Student: A phenylalanine near the end of the target, a chorismate mutase from a candidate division KSB1 bacterium, meets two helices of this 65-residue minibinder. What surrounds it?

Target: MNLSEYRQKIDAIDDQLLELLNKRAMIALKIAREKFDNRIRVLASTREQEIFNRLNKINRGPLREQHIHEIYSAIISASKNLQHLYQSFEDV

Starting binder: SRRRKAYFRRMLEKLLAMATSGEDIAILRDIRARLEKVADDDSGEEELESLEDEIFTQMVKILTQ

The two are predicted to dock like this:
Amino acid sequence: MNLSEYRQKIDAIDDQLLELLNKRAMIALKIAREKFDNRIRVLASTREQEIFNRLNKINRGPLREQHIHEIYSAIISASKNLQHLYQSFEDV
Amino acid sequence: SRRRKAYFRRMLEKLLAMATSGEDIAILRDIRARLEKVADDDSGEEELESLEDEIFTQMVKILTQ
Repeated sequence: MNLSEYRQKIDAIDDQLLELLNKRAMIALKIAREKFDNRIRVLASTREQEIFNRLNKINRGPLREQHIHEIYSAIISASKNLQHLYQSFEDV
Repeated sequence: SRRRKAYFRRMLEKLLAMATSGEDIAILRDIRARLEKVADDDSGEEELESLEDEIFTQMVKILTQ
């Protein structure tokens, strides 16, 4: 397999990753709606640690804990931004 | 449900007041028309979920322009 074929494989994986990330983001927005309806704050630091702990437990590599932390910190940050955006929209 | 339809209707009116592009306005008007056709009972719940996803997508788009 040549470099072009490896890049095509990565592109196909990235398509699937983006689809899953958008599904995850939609769920985060629905969570923000439920929290707004019940007047619960958007940020929950214990939930973030639960996510990291679960992923590290099931991880089979080649990613290591530091790579998972880097990736999911960005994903969680983007999800928080979306939840705050929803809150801003609902706040007059 | 009837309460959820009313909630999404209010979201759509708010988004229509904010929208500045003809494309966004047309999309929001289509969502609103489809929302009003959804049954008020449990049989409409799946379509209501789909419309909510579309409404959230438009909300993020408009608020981040």

Tutor: That is the target's Phe89, on a hydrophobic face with Met26, Leu29, Leu82, Leu85 and Tyr86, bordered by charged Lys30, Arg33, Asp37 and Glu90. Mutations are always in the binder, and their contact partners are in the target. Every structure and outcome here is computed, with no experimental test.

Student: What about mutating phenylalanine 56 to tyrosine, leucine 63 to histidine and threonine 64 to alanine?

Tutor: On helix 3, Phe56 rests against Met26, Leu29, Lys30 and Tyr86, Leu63 meets Leu85 and Phe89, and Thr64 grazes Leu85. The combination is predicted to be strongly deleterious. No reliable pose emerges, possibly because histidine is too polar for that patch.

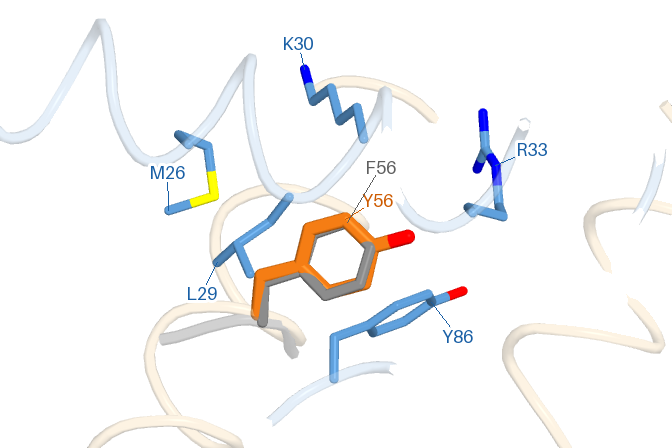
Phenylalanine 56 (gray) to tyrosine (orange), with target Met26, Leu29, Lys30 and Tyr86 in blue. Throughout, dashed lines are the polar contacts of just the one model drawn; the discussion ignores those that don't recur across predictions.

Student: And tyrosine 7 to isoleucine, glutamate 52 to aspartate and leucine 63 to tyrosine?

Tutor: Tyr7, on helix 1, touches Arg33 and hydrogen-bonds to Tyr86 and Glu90. Glu52, on helix 3, touches Lys30 and salt-bridges Arg33, while Leu63 covers Leu85 and Phe89. This round is predicted to be highly deleterious. Without a dependable pose, no single mutation can be blamed.

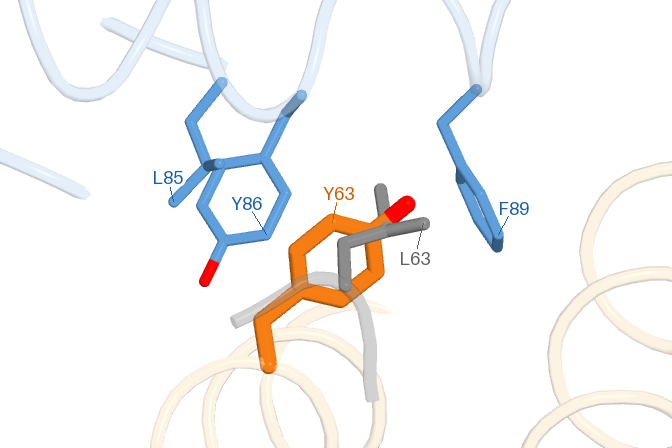
Leucine 63 to tyrosine, beside target Leu85, Tyr86 and Phe89.

Student: Glutamate 49 to arginine, glutamate 52 to lysine and leucine 63 to phenylalanine?

Tutor: These helix 3 glutamates pair with Lys30 and Arg33, and Leu63 meets Leu85 and Phe89. A severely deleterious effect is predicted. The pose is uncertain, but the new positive charges plausibly repel the target's.

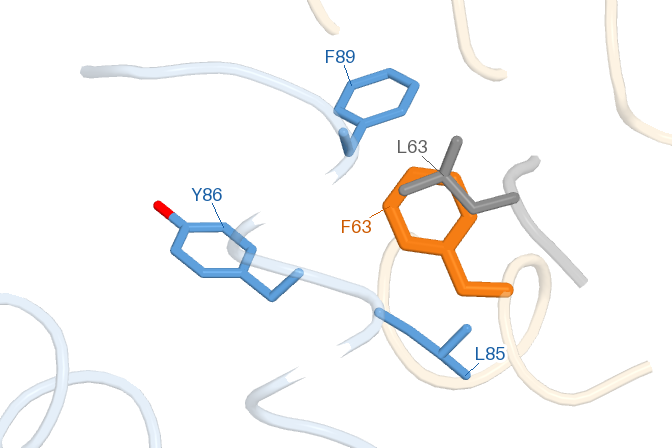
Leucine 63 to phenylalanine, near target Leu85, Tyr86 and Phe89.

Student: Tyrosine 7 to lysine alone?

Tutor: Tyr7 contacts Arg33, Tyr86 and Glu90. Lysine is predicted to be beneficial, and this design becomes the current lead. Lys7 keeps a hydrogen bond to Tyr86 and forms salt bridges with Asp37 and Glu90, so charge pairing probably explains the gain.

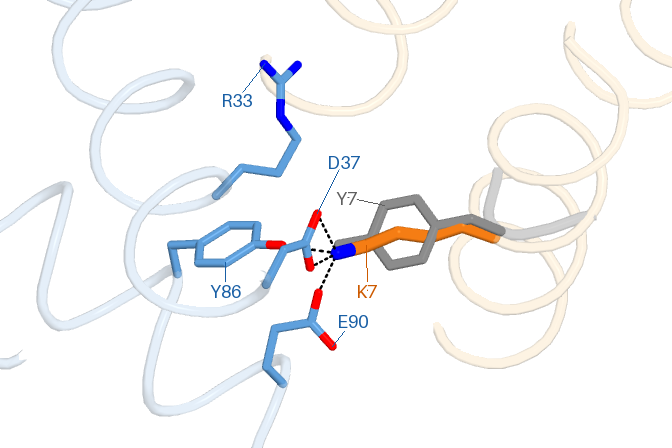
Tyrosine 7 to lysine, among target Arg33, Asp37, Tyr86 and Glu90.

Student: How about leucine 15 to glutamate, glutamate 49 to alanine and threonine 57 to serine?

Tutor: Leu15, on helix 1, leans on Phe89, Glu49 pairs with Lys30, and Thr57, on helix 3, brushes Met26. Against the current lead, this is predicted to be strongly deleterious. No clear pose results; a charge beside Phe89 and a missing salt bridge could both contribute.

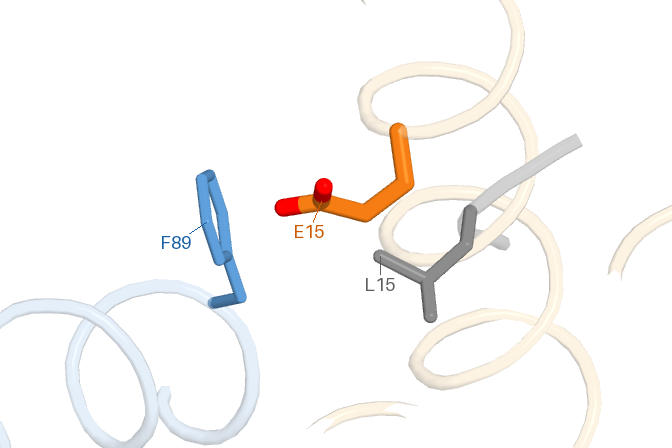
Leucine 15 to glutamate, beside target Phe89.

Student: Glutamate 52 to alanine?

Tutor: Glu52 lies against Arg33 and salt-bridges it. The mutation is predicted to be deleterious. Alanine hardly reaches Arg33, and extra packing by the binder's Glu49 and Phe56 apparently cannot replace the charge pair.

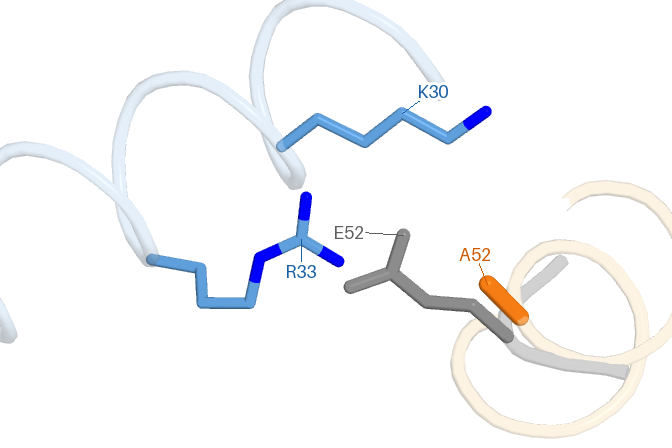
Glutamate 52 to alanine, with target Lys30 and Arg33.

Student: Phenylalanine 56 to tyrosine by itself?

Tutor: Phe56 contacts Met26, Leu29, Lys30 and Tyr86. Tyrosine is predicted to be neutral, so the current lead stays. It keeps all but the Lys30 contact, suggesting that the first round's loss involved the other mutations.

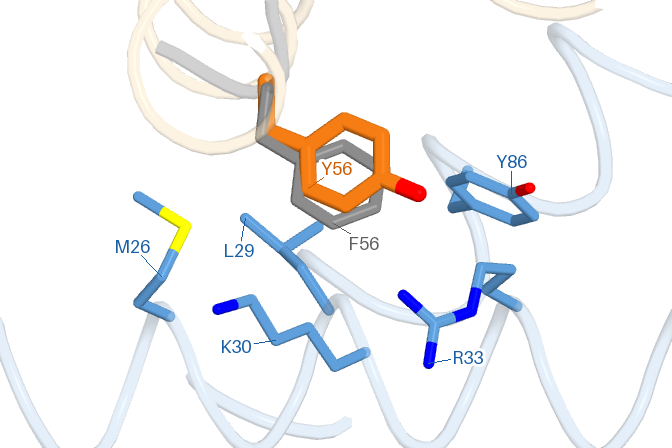
Phenylalanine 56 to tyrosine, among target Met26, Leu29, Lys30 and Tyr86.

Student: And lysine 7 to arginine?

Tutor: Lys7 bridges Asp37 and Glu90 and hydrogen-bonds to Tyr86. The swap is predicted to be neutral and is not kept. Arginine preserves those interactions and also touches Arg33, so either positive side chain seems to serve.

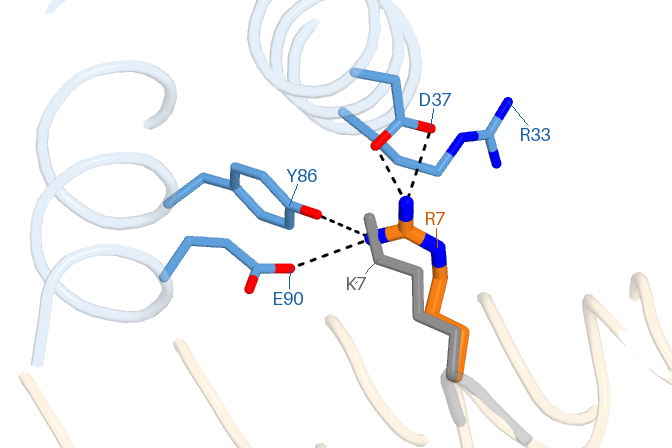
Lysine 7 to arginine, with target Arg33, Asp37, Tyr86 and Glu90.

Student: What of lysine 7 to arginine, lysine 14 to phenylalanine and glutamate 52 to leucine?

Tutor: Lys7 pairs with Asp37 and Glu90, and Glu52 with Arg33. Lys14, on helix 1, lies against Phe89 and hydrogen-bonds to the backbone of Phe89 and Val92. Together they are predicted to be highly deleterious. The pose is unresolved, but since arginine alone is tolerated, lost polar interactions at 14 and 52 are likelier causes.

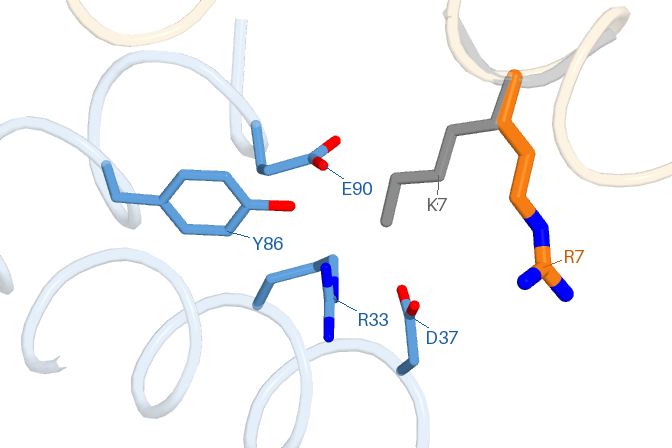
Lysine 7 to arginine, overlaid on the earlier pose near target Asp37 and Glu90.

Student: Glutamate 49 to arginine, glutamate 52 to asparagine and valine 60 to leucine?

Tutor: The glutamates pair with Lys30 and Arg33, and Val60, on helix 3, touches Leu82. The prediction is strongly deleterious. No trustworthy pose forms, perhaps because both acids are gone; leucine's own effect is unknown.

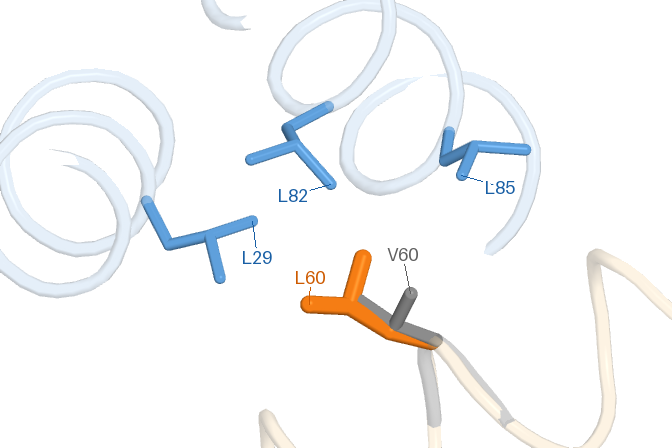
Valine 60 to leucine, overlaid on the earlier pose near target Leu29, Leu82 and Leu85.

Student: Arginine 9 to glutamine, glutamate 46 to alanine, aspartate 53 to glutamate and phenylalanine 56 to leucine?

Tutor: Arg9 and Glu46, on helices 1 and 3, lack lasting target contacts. Asp53, on helix 3, touches Met26 and pairs with Lys30, while Phe56 meets both, plus Leu29 and Tyr86. This set is predicted to be beneficial, and all four mutations enter the current lead. Glu53 keeps aspartate's contacts and adds the Lys30 packing that Leu56 gives up. Its longer reach may help, though no mutation is isolated.

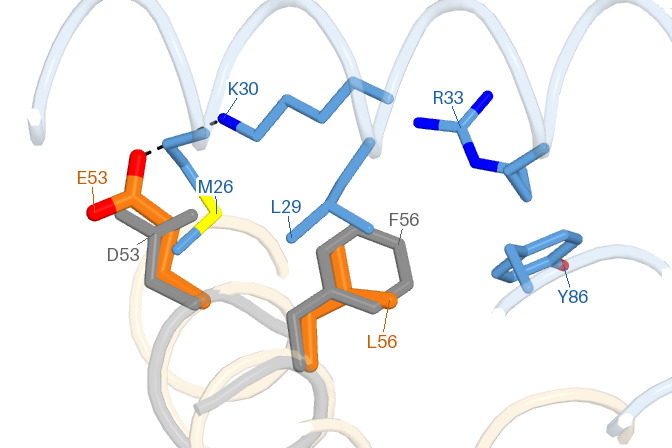
Phenylalanine 56 to leucine and aspartate 53 to glutamate, with target Met26, Leu29, Lys30 and Tyr86.

Student: Lysine 7 to glutamate, lysine 14 to isoleucine, glutamate 53 to lysine and leucine 56 to tyrosine?

Tutor: Lys7 pairs with Asp37 and Glu90, Lys14 holds the backbone around Phe89, Glu53 pairs with Lys30, and Leu56 covers Met26, Leu29 and Tyr86. The round is predicted to be severely deleterious. There is no reliable pose, and both charge reversals probably create repulsion.

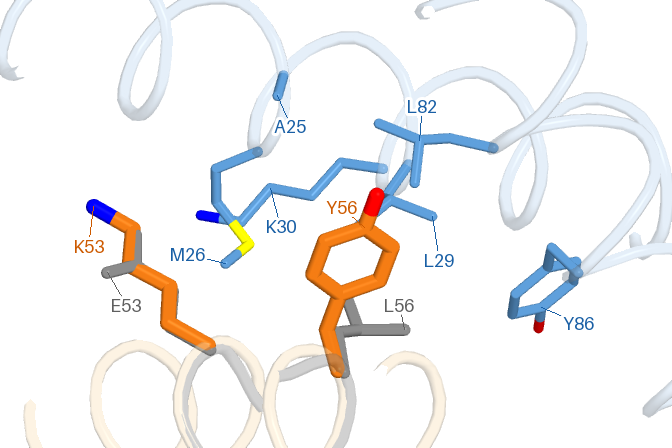
Leucine 56 to tyrosine and glutamate 53 to lysine, overlaid on the earlier pose near target Met26, Lys30 and Tyr86.

Student: What about leucine 12 to alanine, aspartate 42 to glycine and leucine 63 to methionine?

Tutor: Leu12, on helix 1, and Asp42, in a loop, make no persistent target contact; Leu63 meets Leu85 and Phe89. Predicted to be beneficial, all three mutations join the current lead. Met63 additionally reaches Ser88, and the binder's Phe8, Met11 and Met59 gain contacts with Arg33, Tyr86 and Leu85, respectively. Flexible methionine may fit better, although the other mutations could contribute.

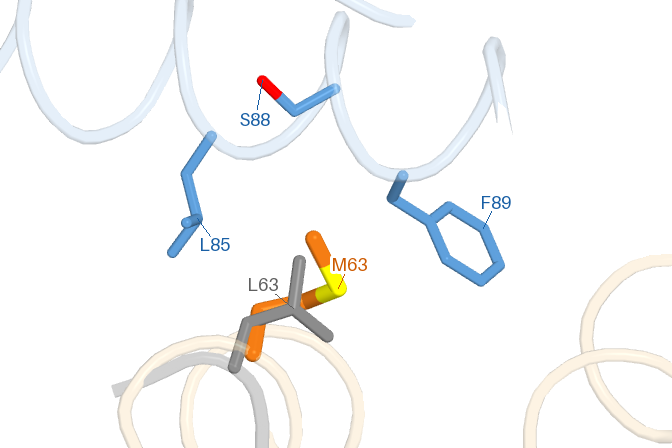
Leucine 63 to methionine, with target Leu85, Ser88 and Phe89.

Student: Methionine 11 to glutamine, glutamate 52 to aspartate, valine 60 to alanine and methionine 63 to tyrosine?

Tutor: Met11, on helix 1, touches Tyr86 and Phe89; Glu52 meets Lys30 and Arg33; Val60 covers Leu29, Leu82 and Leu85; Met63 spans Leu85, Ser88 and Phe89. A strongly deleterious result is predicted. Asp52 retains the salt bridge and Gln11 hydrogen-bonds to Glu90, but Gln11 loses Tyr86, Tyr63 loses Leu85, and Ala60 only skims the target. Thinner hydrophobic packing is a likely cause.

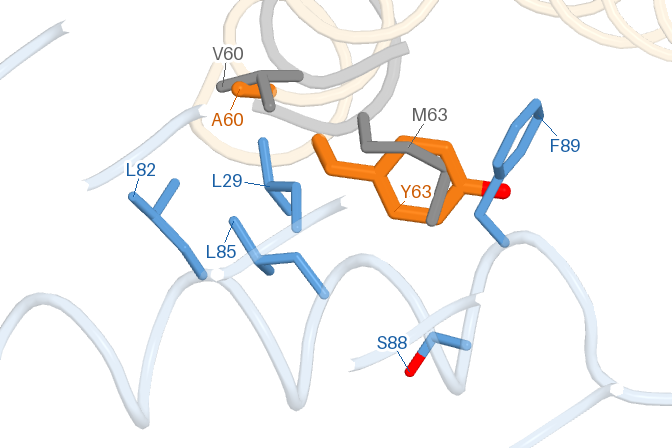
Methionine 63 to tyrosine and valine 60 to alanine, near target Leu82, Leu85 and Phe89.

Student: Lysine 14 to tryptophan, glutamate 52 to tyrosine, glutamate 53 to isoleucine and methionine 63 to histidine?

Tutor: Lys14 bonds to the backbone of Phe89, Glu90 and Val92, the glutamates pair with Arg33 and Lys30, and Met63 covers Leu85, Ser88 and Phe89. This is predicted to be highly deleterious. No convincing pose remains, plausibly because those hydrogen bonds and salt bridges are lost.

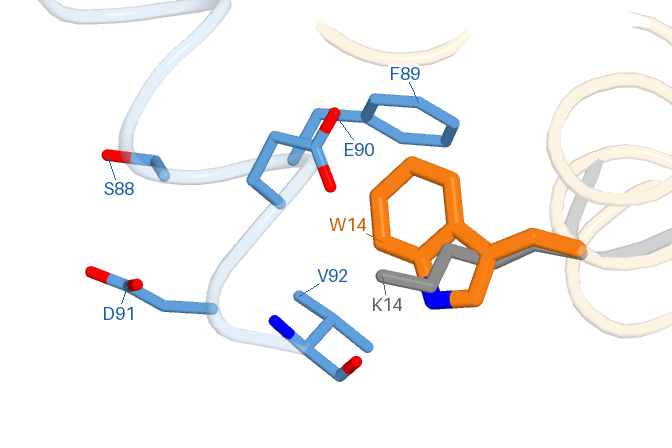
Lysine 14 to tryptophan, overlaid on the earlier pose near target Phe89, Glu90 and Val92.

Student: Threonine 57 to asparagine?

Tutor: Thr57 only grazes Met26. The mutation is predicted to be neutral and is not carried forward. Asparagine makes the same glancing contact, suggesting a peripheral position.

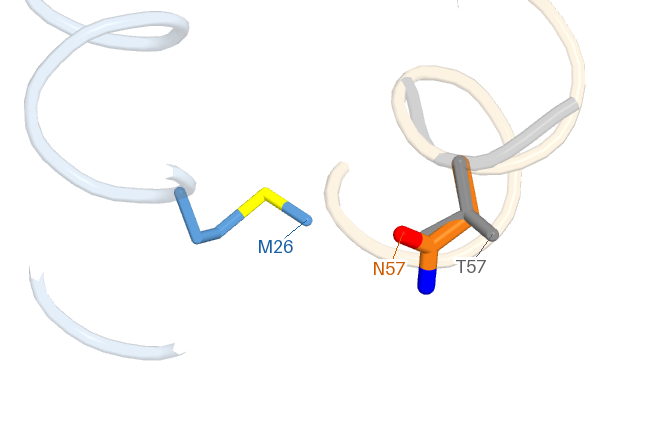
Threonine 57 to asparagine, beside target Met26.

Student: Lysine 7 to glutamine, aspartate 40 to glutamate and methionine 63 to asparagine?

Tutor: Lys7 bridges Asp37 and Glu90, the loop's Asp40 has no stable target partner, and Met63 spans Leu85, Ser88 and Phe89. The trio is predicted to be strongly deleterious. Gln7 hydrogen-bonds to Asp37 without either salt bridge, and Asn63 retains only Leu85. Both losses may matter.

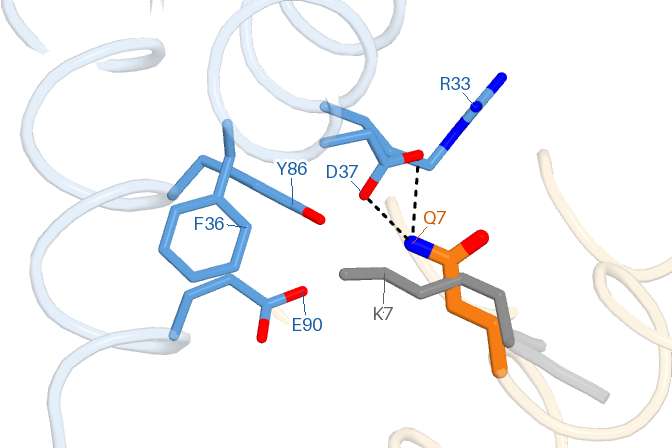
Lysine 7 to glutamine, among target Arg33, Asp37 and Glu90.

Student: Phenylalanine 8 to leucine, methionine 18 to serine and glutamate 53 to aspartate?

Tutor: On helix 1, Phe8 touches Arg33 and Met18 touches Phe89, while Glu53 meets Met26 and Lys30. These mutations are predicted to be deleterious. Leu8 and Ser18 lose steady contact, and Asp53 keeps its salt bridge but packs less, so the shorter side chains probably cover too little.

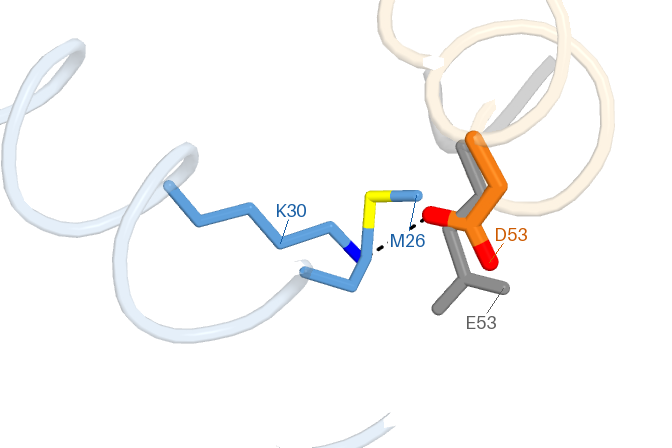
Glutamate 53 to aspartate, with target Met26 and Lys30.

Student: Which design comes out best overall?

Tutor: The current lead, predicted to be far better than the start. It carries Lys7, Gln9, Ala12, Gly42, Ala46, Glu53, Leu56 and Met63, and its interface is modelled with confidence.

Final binder: SRRRKAKFQRMAEKLLAMATSGEDIAILRDIRARLEKVADDGSGEAELESLEEEILTQMVKIMTQ

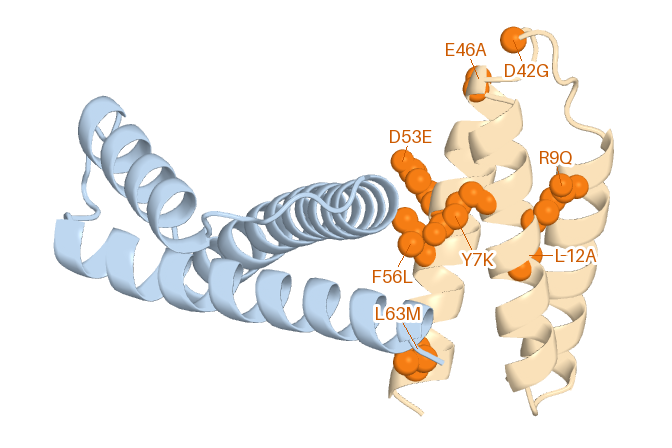
The final complex, with the target pale blue, the binder pale orange and mutated side chains as orange spheres.

Student: So what does this target want from a binder?

Tutor: The predictions favor a hydrophobic core edged with complementary charges. Binder position 7 suits lysine or arginine, facing Asp37 and Glu90, and position 52 suits glutamate, facing Arg33. Position 56 accepts phenylalanine or tyrosine, with leucine in the best design.

The rest draws on contacts and combined mutations, so it is less certain. The models favor acids at 49 and 53 opposite Lys30, and lysine at 14 for the backbone around Phe89. They also favor the binder's Met11, Leu15, Met18, Met59 and Met63 around Phe89, with Val60 against the target's leucines. They disfavor reversing the paired charges, shrinking those hydrophobic residues or making them polar, and placing aromatic or polar side chains at 63.